# Side-chain replacements in a minibinder against erythromycin esterase

The target was erythromycin esterase from Shouchella clausii, or possibly one domain of it.

Target sequence: MLRAIENRMNLLELCLMNFNMYSYYRDKYMFEHLSFLVNKWPEEKFIIWAHNYHIRKNNSLSRGWLNQKSLGEFFSERYNNSYHLGIYMKEGSAANNKGKPYNIKSHSKNSLENHLFSINNYNIIFESFKNKDPQKWYNHEQTERESGVDKRKLVPSQQYDGVIGIRHVTPAKDIYA

Starting binder: MDYVEYEDLSDDEVVIRLSDDDDDVIELLVKKEGDEIRIYIKPTKKSASNFIVIIANVNSVVIES

Predicted starting complex, target first:
């Protein structure tokens, strides 16, 4: 059984102080429903789609806005058979939740994105974070950009089993049609 | 679940293979097609237990199953 989960972060200044509690319980409720399905169908494969925030294994260990326990952290606590993949973008433009384009901001020299996109010159890059060598950059705290914009600090290997890098992004054209 | 393998098929295409101890469980084909990035998902039939993949979604990526 396949289920795609998309979660959008809406920033409402008037509700900001309550947004963290809402985000925590939304993800907790979502986890309870998905966990019920996972336990109900013990031989099925489950695919869950969400922004990096929701998929991180230990978002509560990150430093930044919305660093509470999230869906992926609930999964990583309960299950040893979940694999969490992040996505990062080097440059170009993406679409927000309303379909409007915005530019990917430049990345600092010691950021997750700079390390990732220095591996090779390919348009699509994958890096697995399973190697425990303390010389690997992904075993140390890095700055990264949420959705190509907002900065956070995290240790990549604490948050993902691997990441997909997309060197140049454009907004999906169907969003604007 | 203990294994991830990958293969760069081209500058625009990578295959990510997620396996448990015995067999491939899921393949992800990540491919640039024109201006779009697509992720194609191929589950296998050999796993006897469930397998959970939690993958990021961004508004510029299209996911196919």

The 65-residue starting design laid its fifth strand, F51 to A56, between two target strands, hydrogen-bonding to the backbone around F46–A50 on one side and Y83–L85 on the other. Its earlier strands covered the target's I124, F126 and I164. Every structure and binding outcome here came from computation, and none from experiment.

Each trial was compared with the template, the best design up to that point. Replacements always refer to the binder.

## Trial 1: K31F+I55N+A56G

Predicted binding was greatly reduced. I55 had rested against target I47, W49 and L85 while pairing with the backbone of I48 and A50; asparagine kept only the W49 contact. G56 lost the backbone bond to target L85, and position 31 remained peripheral. A polar side chain in a hydrophobic stretch may have loosened the strand, although no replacement was tested alone.

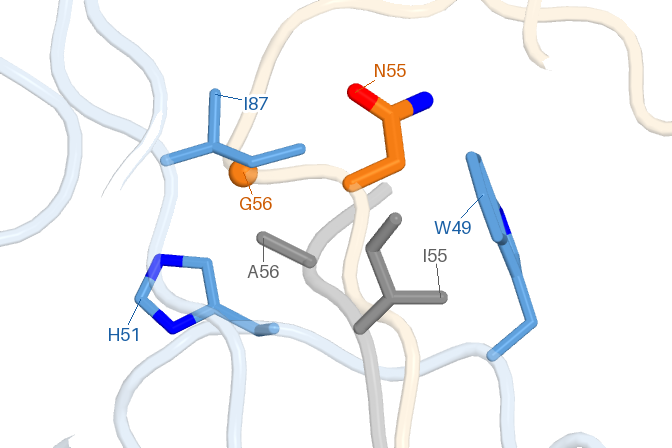
I55N+A56G near target W49, H51 and I87, with the old binder overlaid on the new pose (old side chains gray, new orange, target blue). In every panel, a dashed line is a polar contact in that particular model; the discussion ignores those that don't recur across predictions.

## Trial 2: L18E+D35T+F51I+I55M

This set sharply reduced predicted binding. The pose shifted: I51 took the site by target V38 and F75 formerly held by binder I52, and M55 moved to target H51, N52 and I87. The strand had apparently slipped out of register. E18 gained hydrogen bonds to target Y83 and S128, while T35 lost the one to target T170.

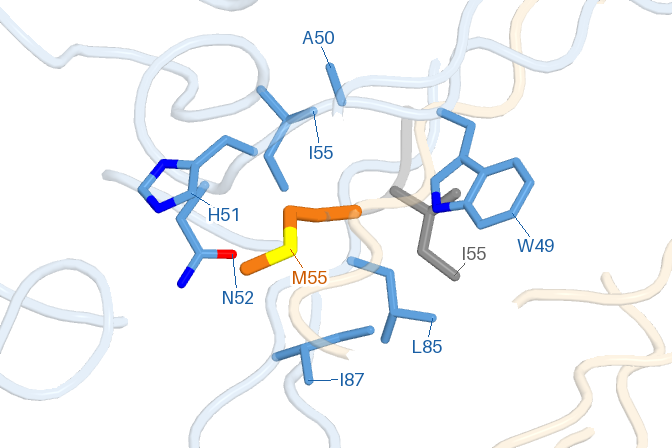
I55M with target W49, H51, N52 and I87.

## Trial 3: E13F+V30T+D35Q+V53A

Predicted binding fell far below the template's. A53 preserved the backbone pairing but no longer reached target I47, and T30 put a hydroxyl against hydrophobic target I124 and I164. Positions 13 and 35 kept their contacts, while binder V4 and Y6 left target F126. Poorer hydrophobic packing was a plausible cause.

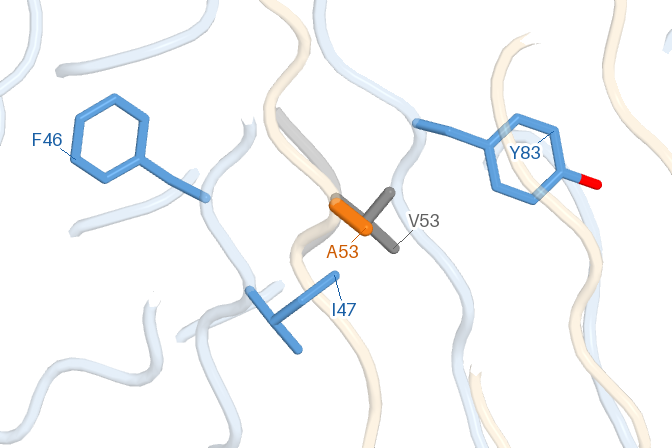
V53A with target F46, I47 and Y83.

## Trial 4: N59D

Predicted binding was essentially unchanged. Aspartate gave up asparagine's hydrogen bonds to the backbone of target A95 and N96, lying against target A172 instead. Those loop bonds therefore seemed dispensable, and the template kept N59.

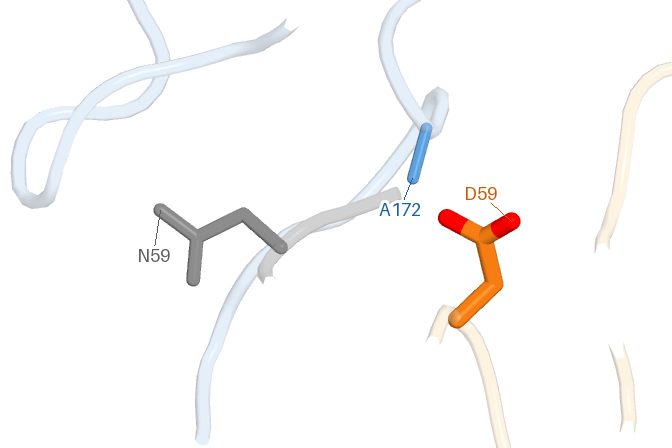
N59D beside target A172, with the old binder overlaid on the new pose.

## Trial 5: V4P+I26K+K32Y+N57K

The result was a large reduction in predicted binding. P4 lost valine's hold on target Y83 and F126, and K26 lost contact with target K45, perhaps through charge repulsion. Y32 reached target I166, and K57 stayed paired with target A50 but left W49. The pose shifted, possibly because proline disturbed the first strand, whose Y6 and D8 also disengaged.

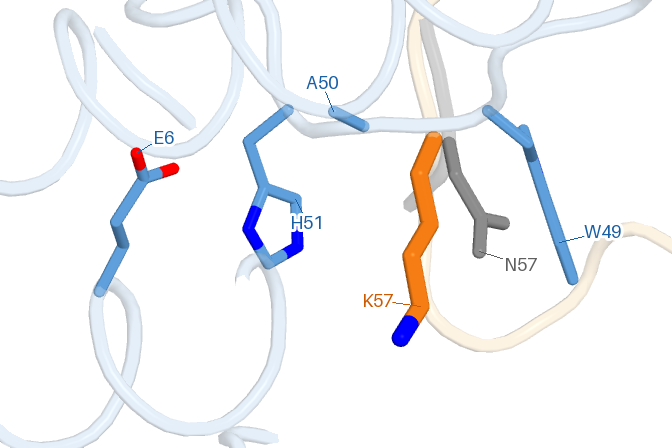
N57K with target E6, W49, A50 and H51.

## Trial 6: S49F+I52V+V53P+I63V

Predicted binding was strongly reduced. I52 had nestled among target V38, F75, Y79 and S82, whereas valine made only glancing contacts. Positions 52 and 53 both lost their backbone pairing, probably in part because proline has no amide hydrogen to donate. V63 withdrew from target W49, and F49 stayed at the margin.

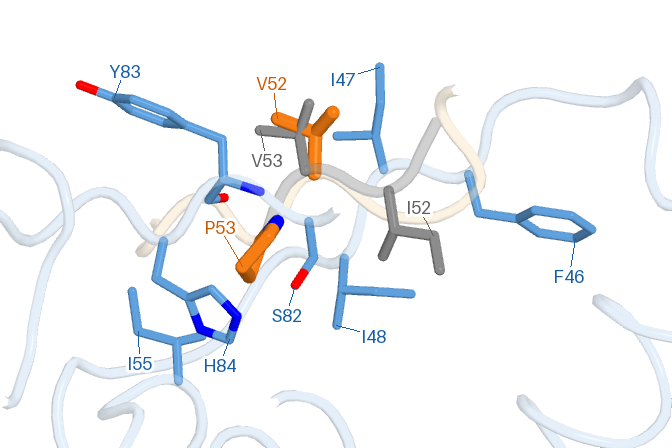
I52V+V53P with target F46, I48, S82 and Y83.

## Trial 7: D8E+S10D+V14T+A56L

These replacements greatly reduced predicted binding. No reliable pose emerged, so new contacts could not be assigned. V14 had covered target I124, and A56 had sat against target I55, G86 and I87. Added polarity at the former or bulk at the latter might have been responsible.

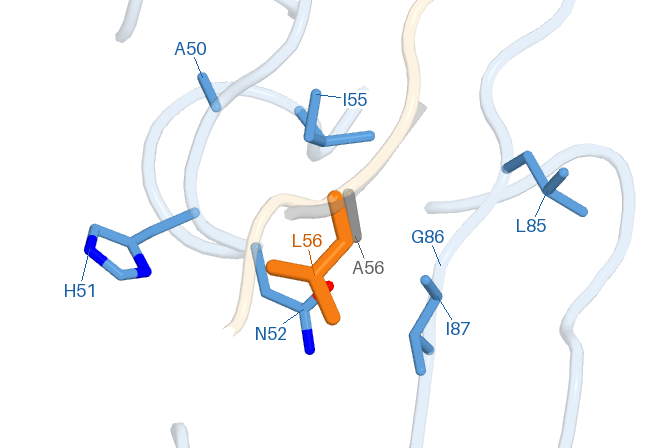
A56L with target I55, L85, G86 and I87.

## Trial 8: A48T

The replacement left predicted binding about the same. Alanine and threonine both merely grazed target P42 and E43, suggesting little demand on this loop side chain. The starting design remained the template.

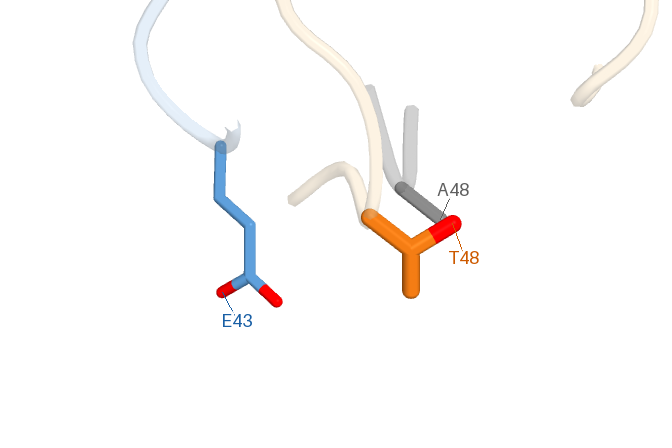
A48T beside target E43.

## Trial 9: I54F

Predicted binding was improved. Isoleucine had occupied a pocket formed by target I48, I55, F75 and H84. Phenylalanine retained those contacts and the backbone pairing, and also reached target L34, L71 and S82. The larger ring probably filled this mostly hydrophobic space more completely. F54 entered the template.

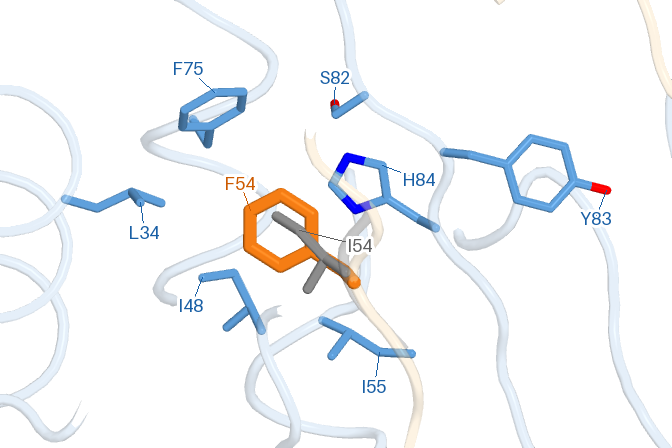
I54F with target L34, I48, I55, F75 and H84.

## Trial 10: A56G+N57K+I63L

Together, these improved predicted binding, and all were carried forward. G56 kept its backbone bond to target L85 while shedding alanine's contacts with G86 and I87. K57 lost a hydrogen bond to target W49 but lay along W49, A50 and H51, and L63 maintained contact with W49. The gain could not be assigned to one replacement. A56G and N57K had each appeared in a much poorer combination, so their effects evidently depended on context or had been masked.

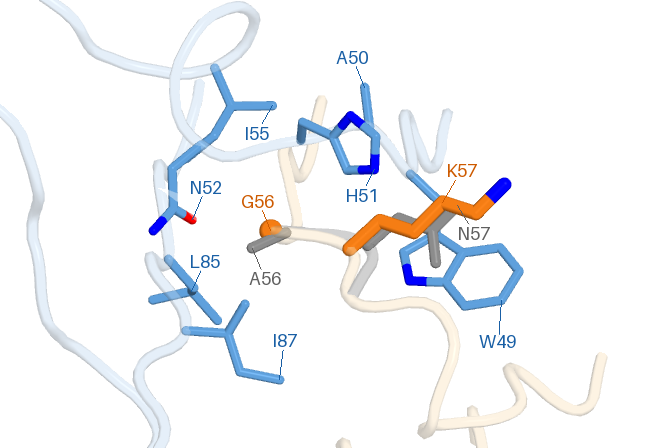
A56G+N57K with target W49, A50, H51 and L85.

## Trial 11: E36K+F54Y+I55F+N59P

Predicted binding was markedly reduced, although positions 54 and 55 stayed paired. Y54 brought a hydroxyl into the hydrophobic pocket and lost target L34, while F55 exchanged target I47 for L85 and I164. P59 forfeited hydrogen bonds to the target's A95–N97 loop, and K36 left target K173. Burial of the hydroxyl or crowding by the rings may have contributed.

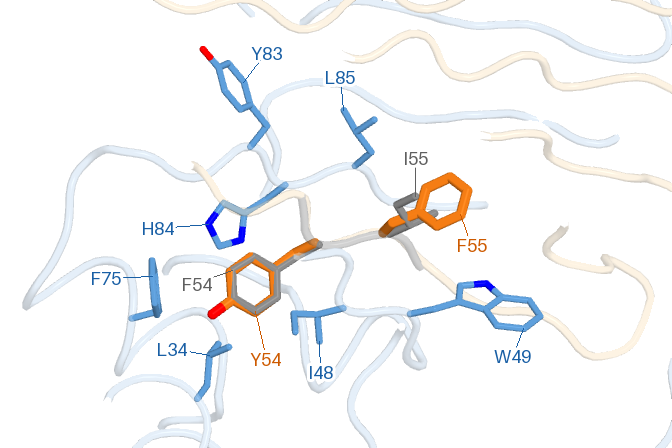
F54Y+I55F with target L34, I48, W49, F75 and L85.

## Trial 12: G56L

Leucine reduced predicted binding. It preserved the backbone bond to target L85 and added contacts with target H51, N52, I55, G86 and I87, yet binder V14 and K32 lost contacts around target N123 and I124. The site was probably too tight to take a large side chain without strain, and the template kept glycine.

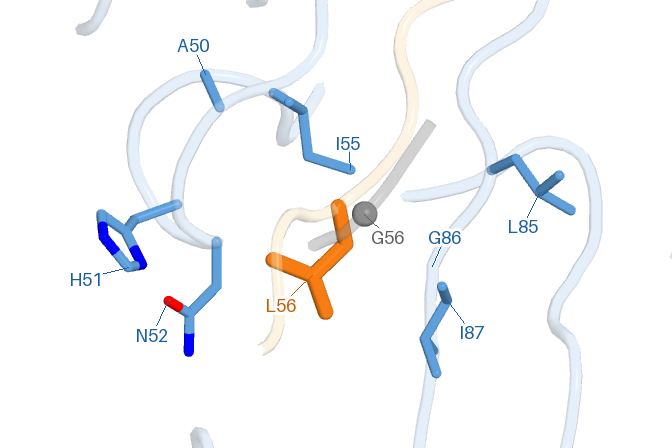
G56L with target H51, N52, I55, G86 and I87.

## Trial 13: V62I

Predicted binding remained effectively unchanged. Valine had brushed target W49, and isoleucine brushed target D174 instead. An extra carbon apparently offered little at the edge of the interface and was not retained.

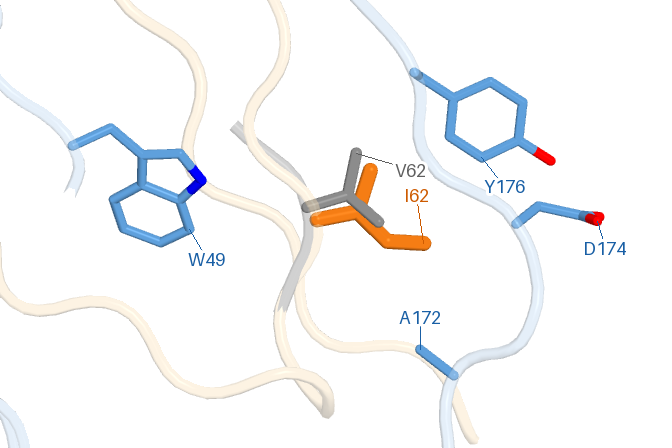
V62I with target W49, A172, D174 and Y176.

## Trial 14: N50Q

There was no appreciable change in predicted binding. Asparagine had hydrogen-bonded to target P42 and N81, whereas the longer glutamine bonded to the backbone of target V38 and W41. One polar arrangement seemed to substitute for the other, and N50 stayed.

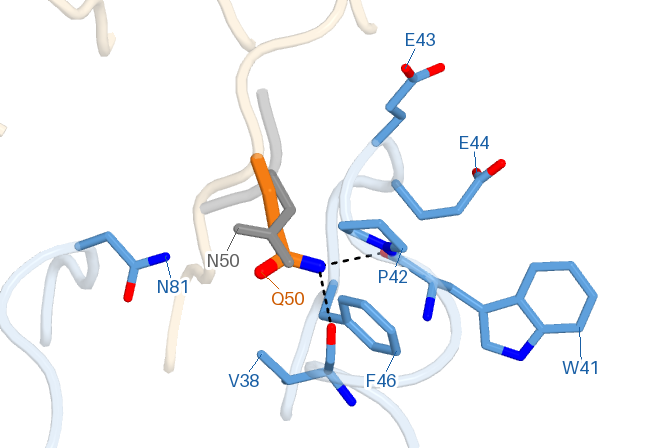
N50Q with target V38, W41, P42 and N81.

## Trial 15: I26E+F54L+S60E+L63V

This combination reduced predicted binding. E26 formed a salt bridge with target K45, and E60 moved from target V169 and T170 toward A95 and A172. L54 gave up target L34, L71 and S82, while V63 still touched target W49. Binder D35 also lost its bond to target T170. The new polar contacts did not yield a net gain, but no single cause could be identified.

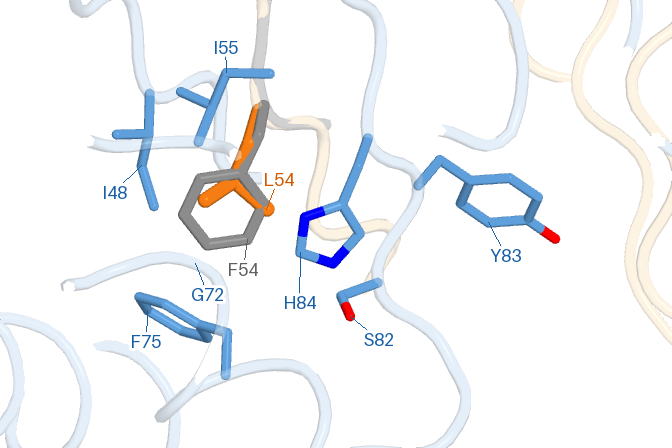
F54L with target I48, I55, F75 and H84.

## Trial 16: A48S

With serine, predicted binding was practically unchanged. Like threonine earlier, it only skimmed target P42 and E43, its hydroxyl finding no target partner. The template retained alanine.

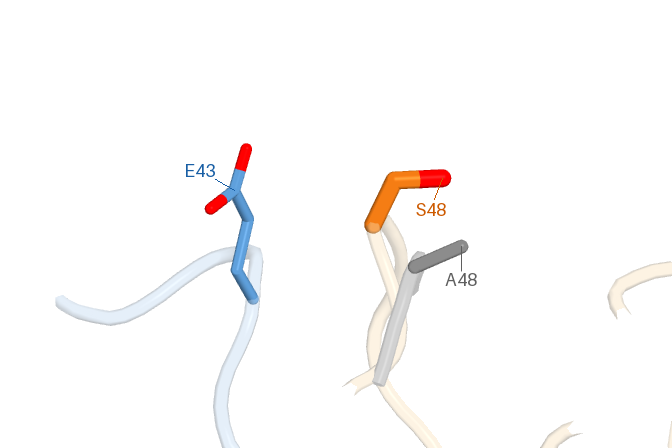
A48S beside target E43.

## Trial 17: D2N+P43I+N50Q+F54L

Predicted binding was improved, and the set was adopted. Position 2 traded contact with target Y83 for a backbone hydrogen bond to target K130. I43 settled against target K45, where proline had made no lasting contact, and binder D24 also engaged that lysine. Q50 bonded to target V38, W41 and N81, while L54 again occupied less of the pocket than phenylalanine.

N50Q had been neutral alone and F54L had belonged to a poorer set. This pointed tentatively to D2N or P43I, perhaps through relief of proline's constraint on the fourth strand, but neither was isolated.

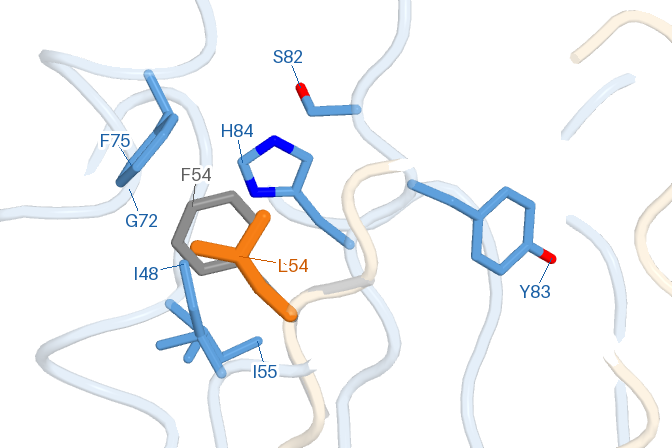
F54L with target I48, I55, F75, S82 and H84.

## The resulting design

The design from trial 17 was the best overall, with a confidently modelled interface and predicted binding greatly improved over the start. It carried D2N+P43I+N50Q+I54L+A56G+N57K+I63L.

Final binder: MNYVEYEDLSDDEVVIRLSDDDDDVIELLVKKEGDEIRIYIKITKKSASQFIVLIGKVNSVVLES

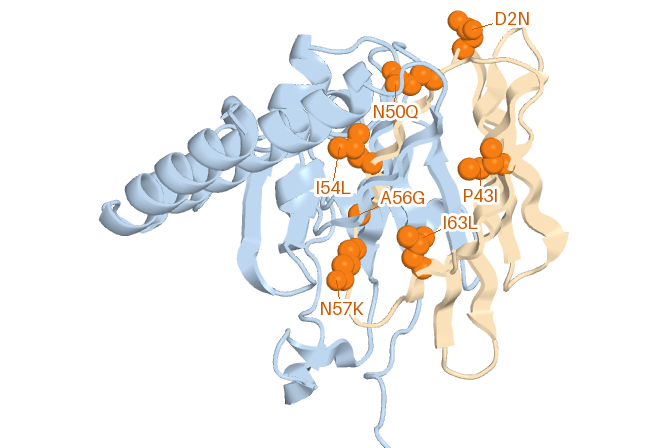
The final complex, with the target pale blue, the binder pale orange and side chains differing from the start as orange spheres.

## What the target wanted from a binder

The predictions favored an unbroken binder strand at positions 51–56, paired in register with the target strands on both sides. I52 beside target V38 and F75, V53 on target I47, and I55 on target I47 and W49 supplied branched hydrophobic side chains. Every set altering them fared much worse, though none was changed alone. Position 54 called for a hydrophobe in the pocket by target I48 and F75: phenylalanine gave the only isolated gain, and leucine served in the best design. Position 56 favored a small residue, glycine or alanine.

Around this core, the favored designs kept binder V4, Y6, V14, I16 and V30 over target I124, F126 and I164, and placed K57 and L63 against target W49. Binder positions 48, 50, 59 and 62 tolerated conservative changes. The predictions argued against bulk at position 56 and, less directly, against proline in the contacting strands or polar groups at hydrophobic sites. Extra contacts alone did not ensure better predicted binding.